Mutating a minibinder against a HigA2-like helix-turn-helix protein

The target is a HigA2-like helix-turn-helix domain-containing protein from Pseudomonadota, possibly a single domain of it: MSVEHITPAGGNIFADLGFAPEEAANLLVRAQLMRELSSILKTRFSTQEEAATALDVSQARISDLYRGKIGRFTVDMLINLLSRVGRSVEVHIKAAA

The starting design is an 87-residue minibinder: SEEFLEILAEQVEEILFSPRNSKKDVASLYALGVLYKDDPKVVEIGSRIAKALWETFKKKPKDEPFSEEEKEELRAKAKRIIEEGEQ

Structure prediction before any mutation:
Amino acid sequence: MSVEHITPAGGNIFADLGFAPEEAANLLVRAQLMRELSSILKTRFSTQEEAATALDVSQARISDLYRGKIGRFTVDMLINLLSRVGRSVEVHIKAAA
Amino acid sequence: SEEFLEILAEQVEEILFSPRNSKKDVASLYALGVLYKDDPKVVEIGSRIAKALWETFKKKPKDEPFSEEEKEELRAKAKRIIEEGEQ
């Protein structure tokens, strides 16, 4: 899975909130991974309980994912969760614009 | 649109009634914009509410919870932003 920078109008919205540049870049990638994982789970499972069982995590974790609770996830965790649903993550490094 | 608005309203209430305010809680409203980015109203509404909350958070001393007046003002502002986006 390719992860691209999600930036409206050429800016990083997390940087606008005052996060350091490194953390803001991480948050953008993290949000994209959360989007992809959430999309897969909603397509495959009818309930959050079913998704939680399939990923071997609590239902509260799935609820946090669907609600965009970005502070409760890490990139490492999201890569692992994506692997559990059969998705590998490929990384493409681009020069900053 | 109904799923996004329900989640958004719940998150605003959770943030307003949280004993602690944090950038990560406000950042979650922006993350909703990413999760539902195919609906341009989602991105606009979530961003406006997050910016309003963040501006209020920046004014507060650390460890000081929102007053009931501040919560009511923020709730009214969020409601107004949602209503404007639904038109």

The site is mostly helical. It includes the target's hydrophobic I6, I13, F14, L17, F19, L27, M34 and I70, along with its basic R35, K42, R67 and K69. The binder lays helix 2 across this surface, with helix 1 beside target R67 and K69 and helix 3 beside target L17. All structures here are predicted, and every binding outcome is inferred from them rather than measured. Each round mutates the best design so far, called the incumbent.

Round 1 is E10D+Q11L+L35A, and predicted binding to the target drops. In the starting design, binder E10 forms a salt bridge with target R67, binder Q11 hydrogen-bonds to that arginine's backbone, and binder L35 rests on target M34 and R35. The variant cannot be placed reliably on the target. Any of the three mutations could be responsible, and none is kept.

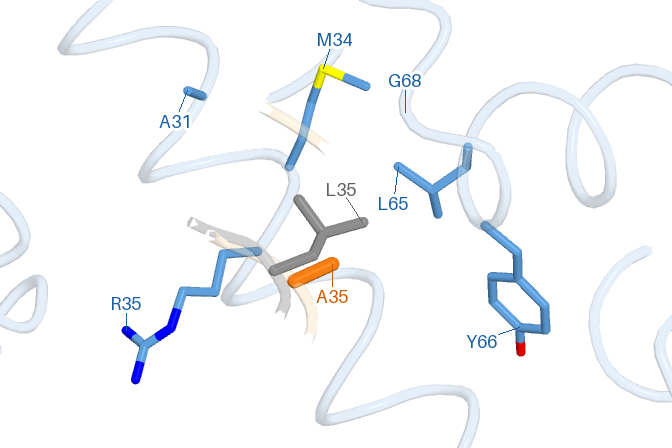
L35A near target M34, R35 and Y66, with the old side chain in gray, the new one in orange and target residues in blue. Only one of the repeated predictions is pictured each time, with dashes for its possible hydrogen bonds; the text counts only contacts that most of the models share.

Round 2, K24M, is predicted to leave the binder better able to bind the target. The lysine in helix 2 only grazes target F19, E23, I70 and G71, whereas methionine settles against F19 and G71. An uncharged chain of similar length probably suits this largely nonpolar spot better. The K24M variant becomes the incumbent.

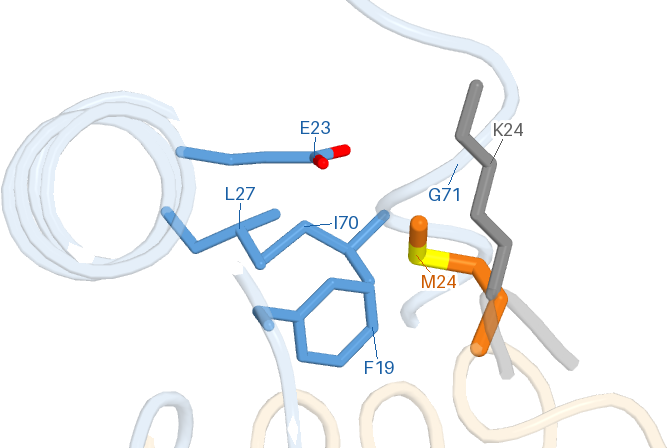
K24M among target F19, E23, L27, I70 and G71.

In round 3, the Q11W variant's modelled grip on the target is far looser than before. Binder Q11 hydrogen-bonds to the backbone of target R67, and with tryptophan there the binder has no dependable placement. The bulky ring may be unable to fit or to reproduce that bond. Q11 stays.

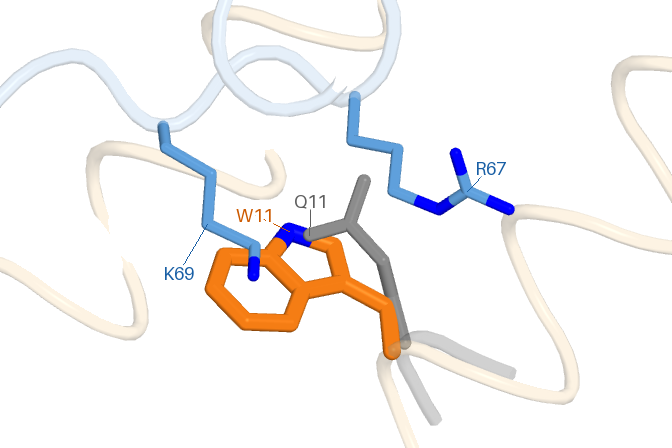
Q11W beside target R67 and K69.

Round 4 is I7K+Q11D+K37Y+W54E, which is predicted to bind far worse than the incumbent. Beforehand, binder I7 and Q11 engage target R67, binder K37 lies against target R35, and binder W54 covers target D16 and L17. No convincing complex emerges afterward. Placing lysine near target R67 and glutamate near target D16 could cause repulsion, but the four effects cannot be separated. All are discarded.

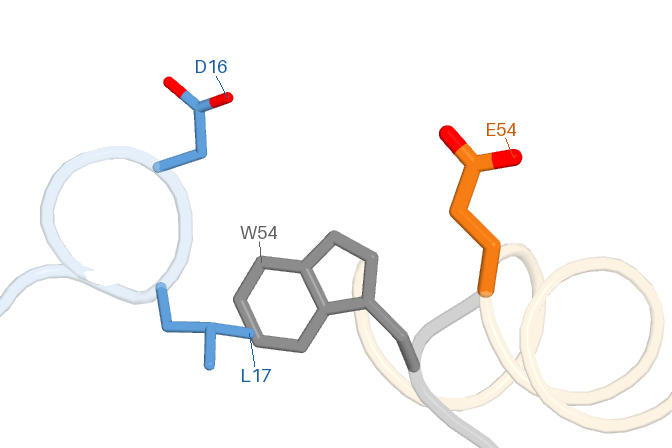
W54E near target D16 and L17, with the variant overlaid on the earlier design's pose.

In round 5, the A31G variant seems from the prediction to bind much less strongly than the incumbent. Binder A31, in helix 2, touches target I70, and the variant finds no clear binding position. Glycine removes the contacting methyl group and tends to destabilize helices, either of which could explain the loss. The incumbent stands.

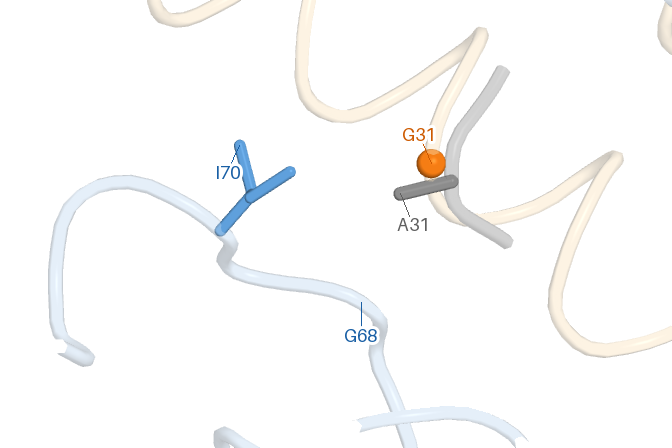
Binder A31G next to target G68 and I70.

With D38S in round 6, computed binding stays about level. The binder's loop residue D38 forms a salt bridge with target R35, while serine makes no lasting contact. That bridge apparently adds little, as is common for charge pairs exposed to water. The incumbent keeps D38.

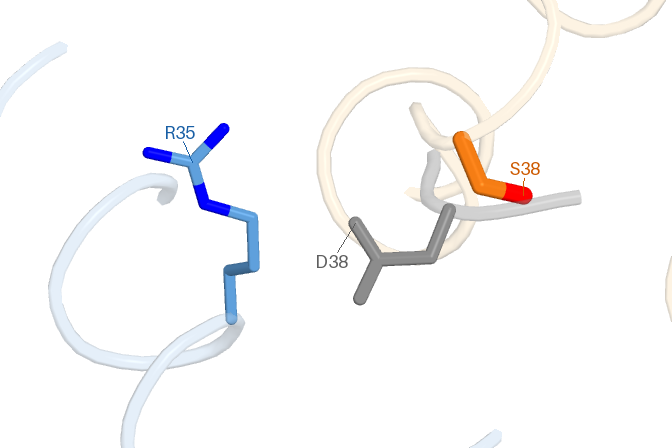
D38S beside target R35.

Round 7, A31L, is expected to leave the binder less able to bind the target. Where alanine touches only target I70, leucine also reaches target A31, M34 and G68. Elsewhere, however, binder E3 loses its salt bridge with target K42 and binder Y30 loses contact with target L17. Leucine may be large enough to shift the whole binder, so more local contact need not mean a better fit. It is not kept.

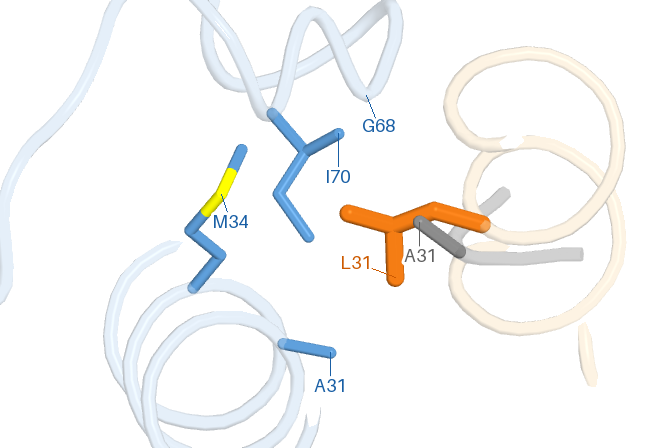
Binder A31L among target A31, M34, G68 and I70.

In round 8, the A27M variant's predicted grip is looser than before. Binder A27 sits against target F14 and F19, and methionine extends to target L17 as well. Meanwhile, binder K23 loses its hydrogen bond to the backbone of target G18, and binder V34 and L35 come away from target R35 and Y66. The longer side chain probably keeps helix 2 from seating closely. A27 stays.

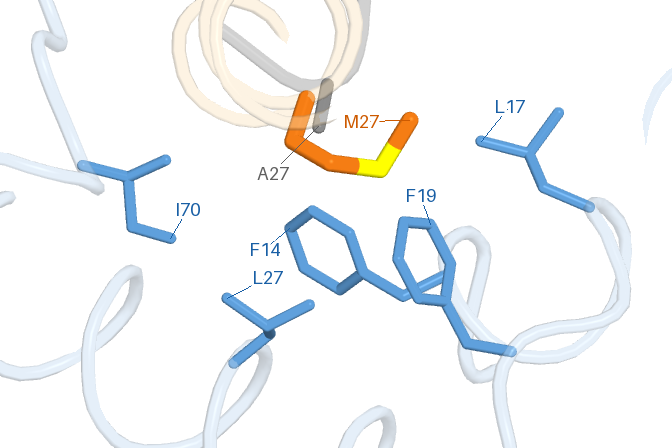
A27M facing target F14, L17 and F19.

Round 9 is K23Q+Y30M+A31L, and versus the incumbent it is computed to bind worse. Binder Q23 preserves the lysine's contacts with target G18 and F19, and binder M30 preserves the tyrosine's with target I13 and L17. Binder L31 makes the same wider contacts as in round 7, while binder E14 loses a salt bridge with target R67. A31L is the likeliest cause, given its result alone, though the others may contribute. The set is dropped.

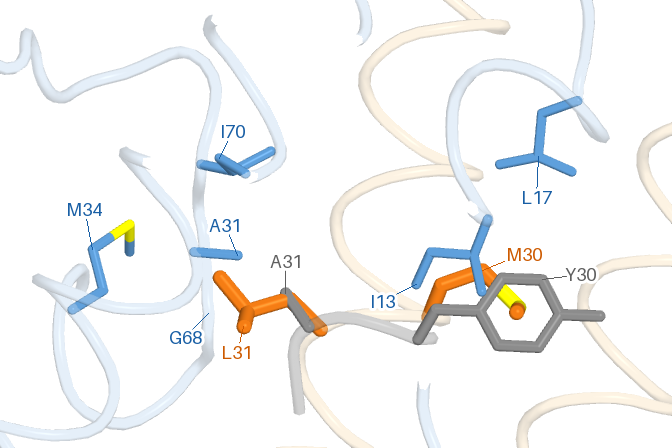
Binder A31L and Y30M with target I13, L17, M34 and I70.

Given L35T+K37G+S47A in round 10, predicted binding rises. Threonine maintains the leucine's contacts with target M34 and R35, though not with Y66. Glycine in the binder's loop removes a positive charge that sat close to target R35. In helix 3, alanine meets target I13, where serine had no stable contact. Reduced repulsion and added nonpolar contact are both plausible reasons, but neither is tested alone. All three mutations enter the incumbent.

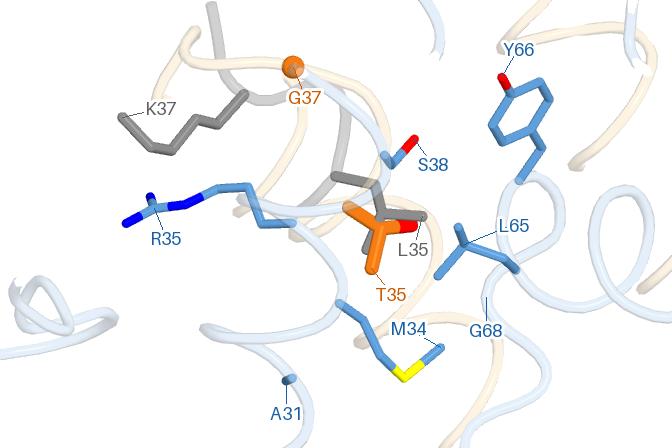
L35T and K37G near target M34, R35, S38 and Y66.

Round 11, S28Y+L32A+V34A, is predicted to leave the binder far less able to bind. In the incumbent, S28 hydrogen-bonds to the backbone of target G68 and I70. Binder L32 leans on target R67, and binder V34 on target I6, A31 and R35. The variant's position on the target is uncertain. Tyrosine may be too big for the serine's place, and both alanines remove nonpolar surface. None is retained.

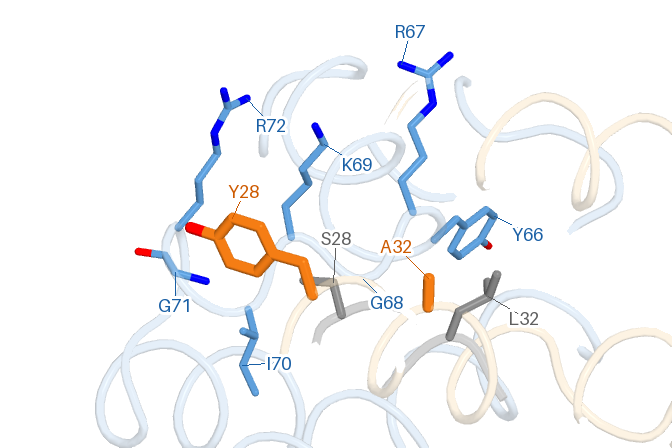
S28Y and L32A along the target stretch from Y66 to R72.

In round 12, the V34D variant's computed grip is much looser than before. Valine fits against target I6, A31 and R35, but aspartate yields no trustworthy complex. Although an acid might seem a natural partner for target R35, this spot appears to need nonpolar contact, and aspartate is also a poor helix former. V34 stays.

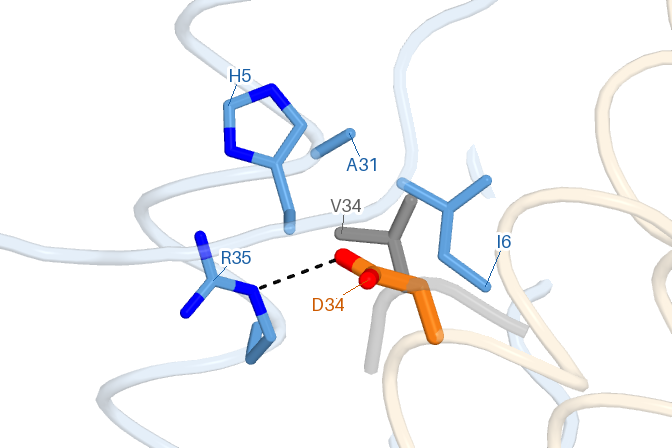
V34D near target H5, I6, A31 and R35.

Round 13 is K23Q+Y30F+L32A+K51A, which is modelled as binding worse than the incumbent. Binder Q23 still bonds to the target backbone, and binder F30 adds target V3 and I6 to its neighbors. However, L32A nearly abolishes contact with target R67, and K51A gives up both target I13 and a salt bridge with target D16. The two truncations may outweigh any gains, and the incumbent is unchanged.

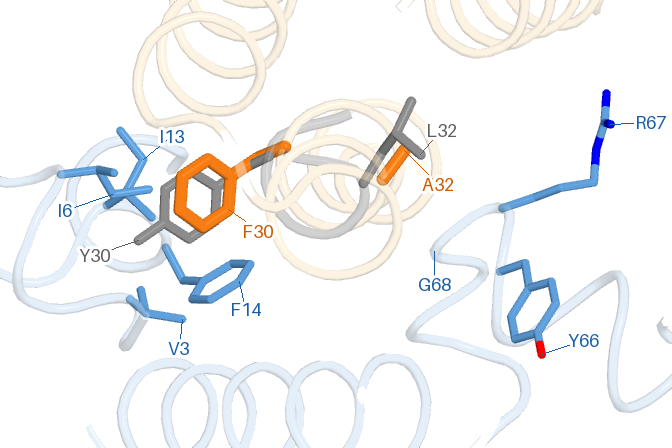
Y30F and L32A with target V3, I6, I13, F14 and R67.

In round 14, the K51L variant appears in the prediction to bind more strongly than the incumbent. Lysine touches target I13 and pairs with target D16. Leucine forgoes the salt bridge and nestles against target I13, D16 and L17, while new hydrogen bonds form elsewhere to target R35 and K42. This patch seems to reward hydrophobic coverage more than charge pairing, and the alanine of round 13 offered neither. K51L is carried forward.

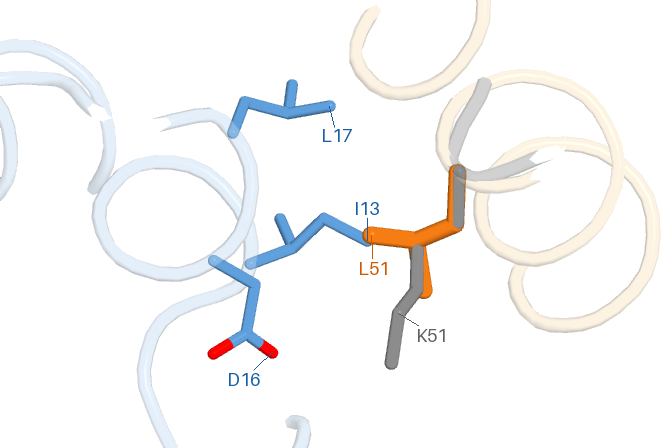
K51L against target I13, D16 and L17.

With I7V+A31V+E44N+W54R in round 15, modelled binding rises. Binder V31 adds target F14 and M34 to the alanine's contacts with target G68 and I70. Binder V7 still touches target R67, and binder N44 only brushes target I6. Like the tryptophan, binder R54 lies on target L17 and hydrogen-bonds to its backbone. Binder T35 also gains hydrogen bonds to target S38, K42 and Y66. Valine may fill the space at binder position 31 without leucine's apparent crowding, but its share of the gain is not isolated. All four join the incumbent.

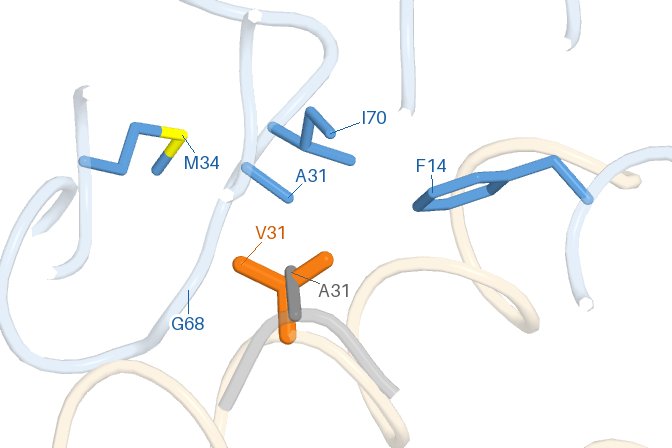
Binder A31V among target F14, A31, M34, G68 and I70.

Round 16, M24E+V31Q+V42A+L53V, is expected to leave the binder much less able to bind. Glutamate loses the methionine's contacts with target F19, L27 and I70, retaining only G71. Glutamine hydrogen-bonds to the backbone of target A31 but no longer meets target F14. Polar groups at these two hydrophobic spots probably account for much of the loss. Binder positions 42 and 53 make no consistent target contact before or after, so contacts cannot explain any part they play. The set is discarded.

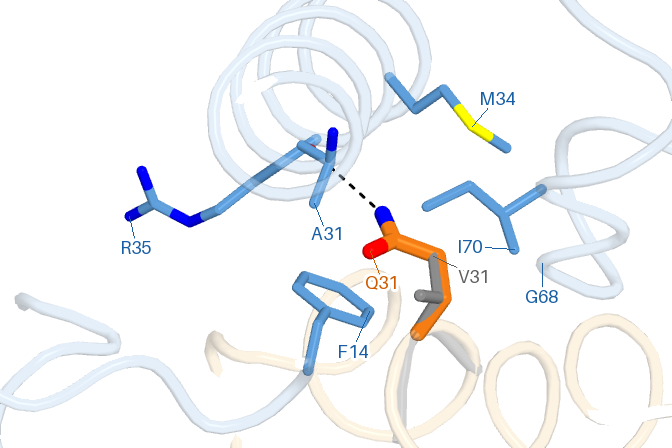
V31Q near target F14, A31, M34 and I70.

In round 17, the Y30I+N44M+R54L variant's predicted grip is looser than before. Isoleucine keeps target I13 but loses the tyrosine's reach to target V3 and F14. Leucine stays on target L17, but its side chain cannot hydrogen-bond to the backbone there, and binder M44 finds no regular partner. The missing ring and hydrogen bond are both plausible causes. The incumbent stands.

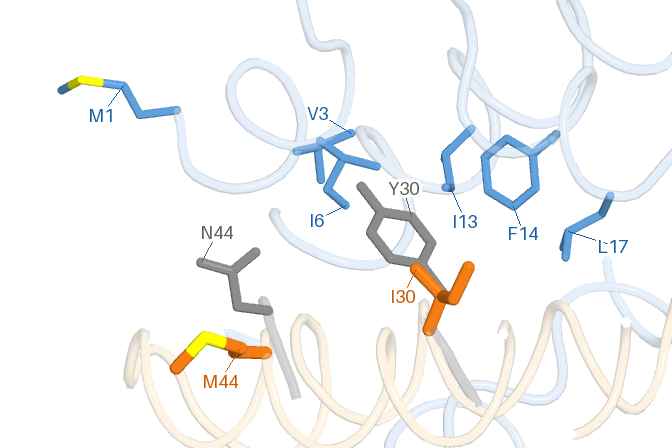
Y30I and N44M with target V3, I6, I13 and F14.

The best design overall comes from round 15. It carries I7V+K24M+A31V+L35T+K37G+E44N+S47A+K51L+W54R, has a confidently modelled interface and is predicted to bind far better than the start: SEEFLEVLAEQVEEILFSPRNSKMDVASLYVLGVTYGDDPKVVNIGARIALALRETFKKKPKDEPFSEEEKEELRAKAKRIIEEGEQ

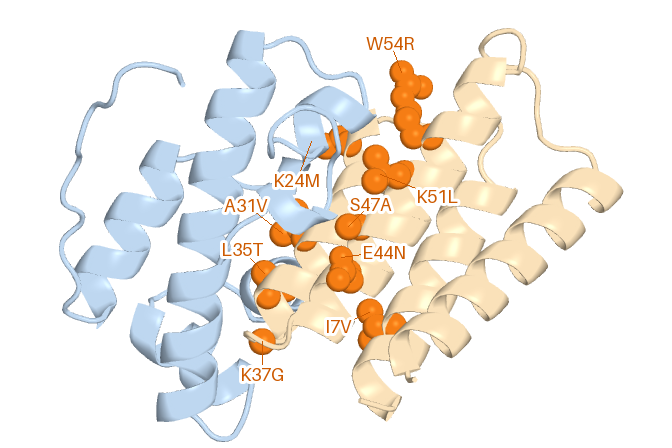
The final complex, with the target in pale blue, the binder in pale orange and side chains that differ from the start as orange spheres.

The predictions favor a binder whose helix 2 meets this target with closely sized, mostly nonpolar side chains. That means methionine at 24 against target F19 and I70, a small alanine at 27 against target F14 and F19, and valine at 34 against target R35. Binder position 31 suits alanine or valine, with glycine apparently too small and leucine too large. The best design also keeps Y30 over target I13 and F14, and L32 on target R67, though neither is tested alone. From helix 3, leucine at 51 is favored over lysine for covering target I13 and L17.

Around this core, the favored design hydrogen-bonds to the target backbone through binder K23, S28, T35 and R54. It also retains Q11, whose replacements all occur in variants predicted to bind worse. The salt bridges to target R35 and D16 appear dispensable. The predictions argue against bulky side chains at binder positions 11, 27 and 31, glycine at 31 and an acid at 34. On the less direct evidence of combined mutations, they also discourage a large residue at binder position 28, an acid at 24, a polar residue at 31 and positive charge beside target R35 or R67.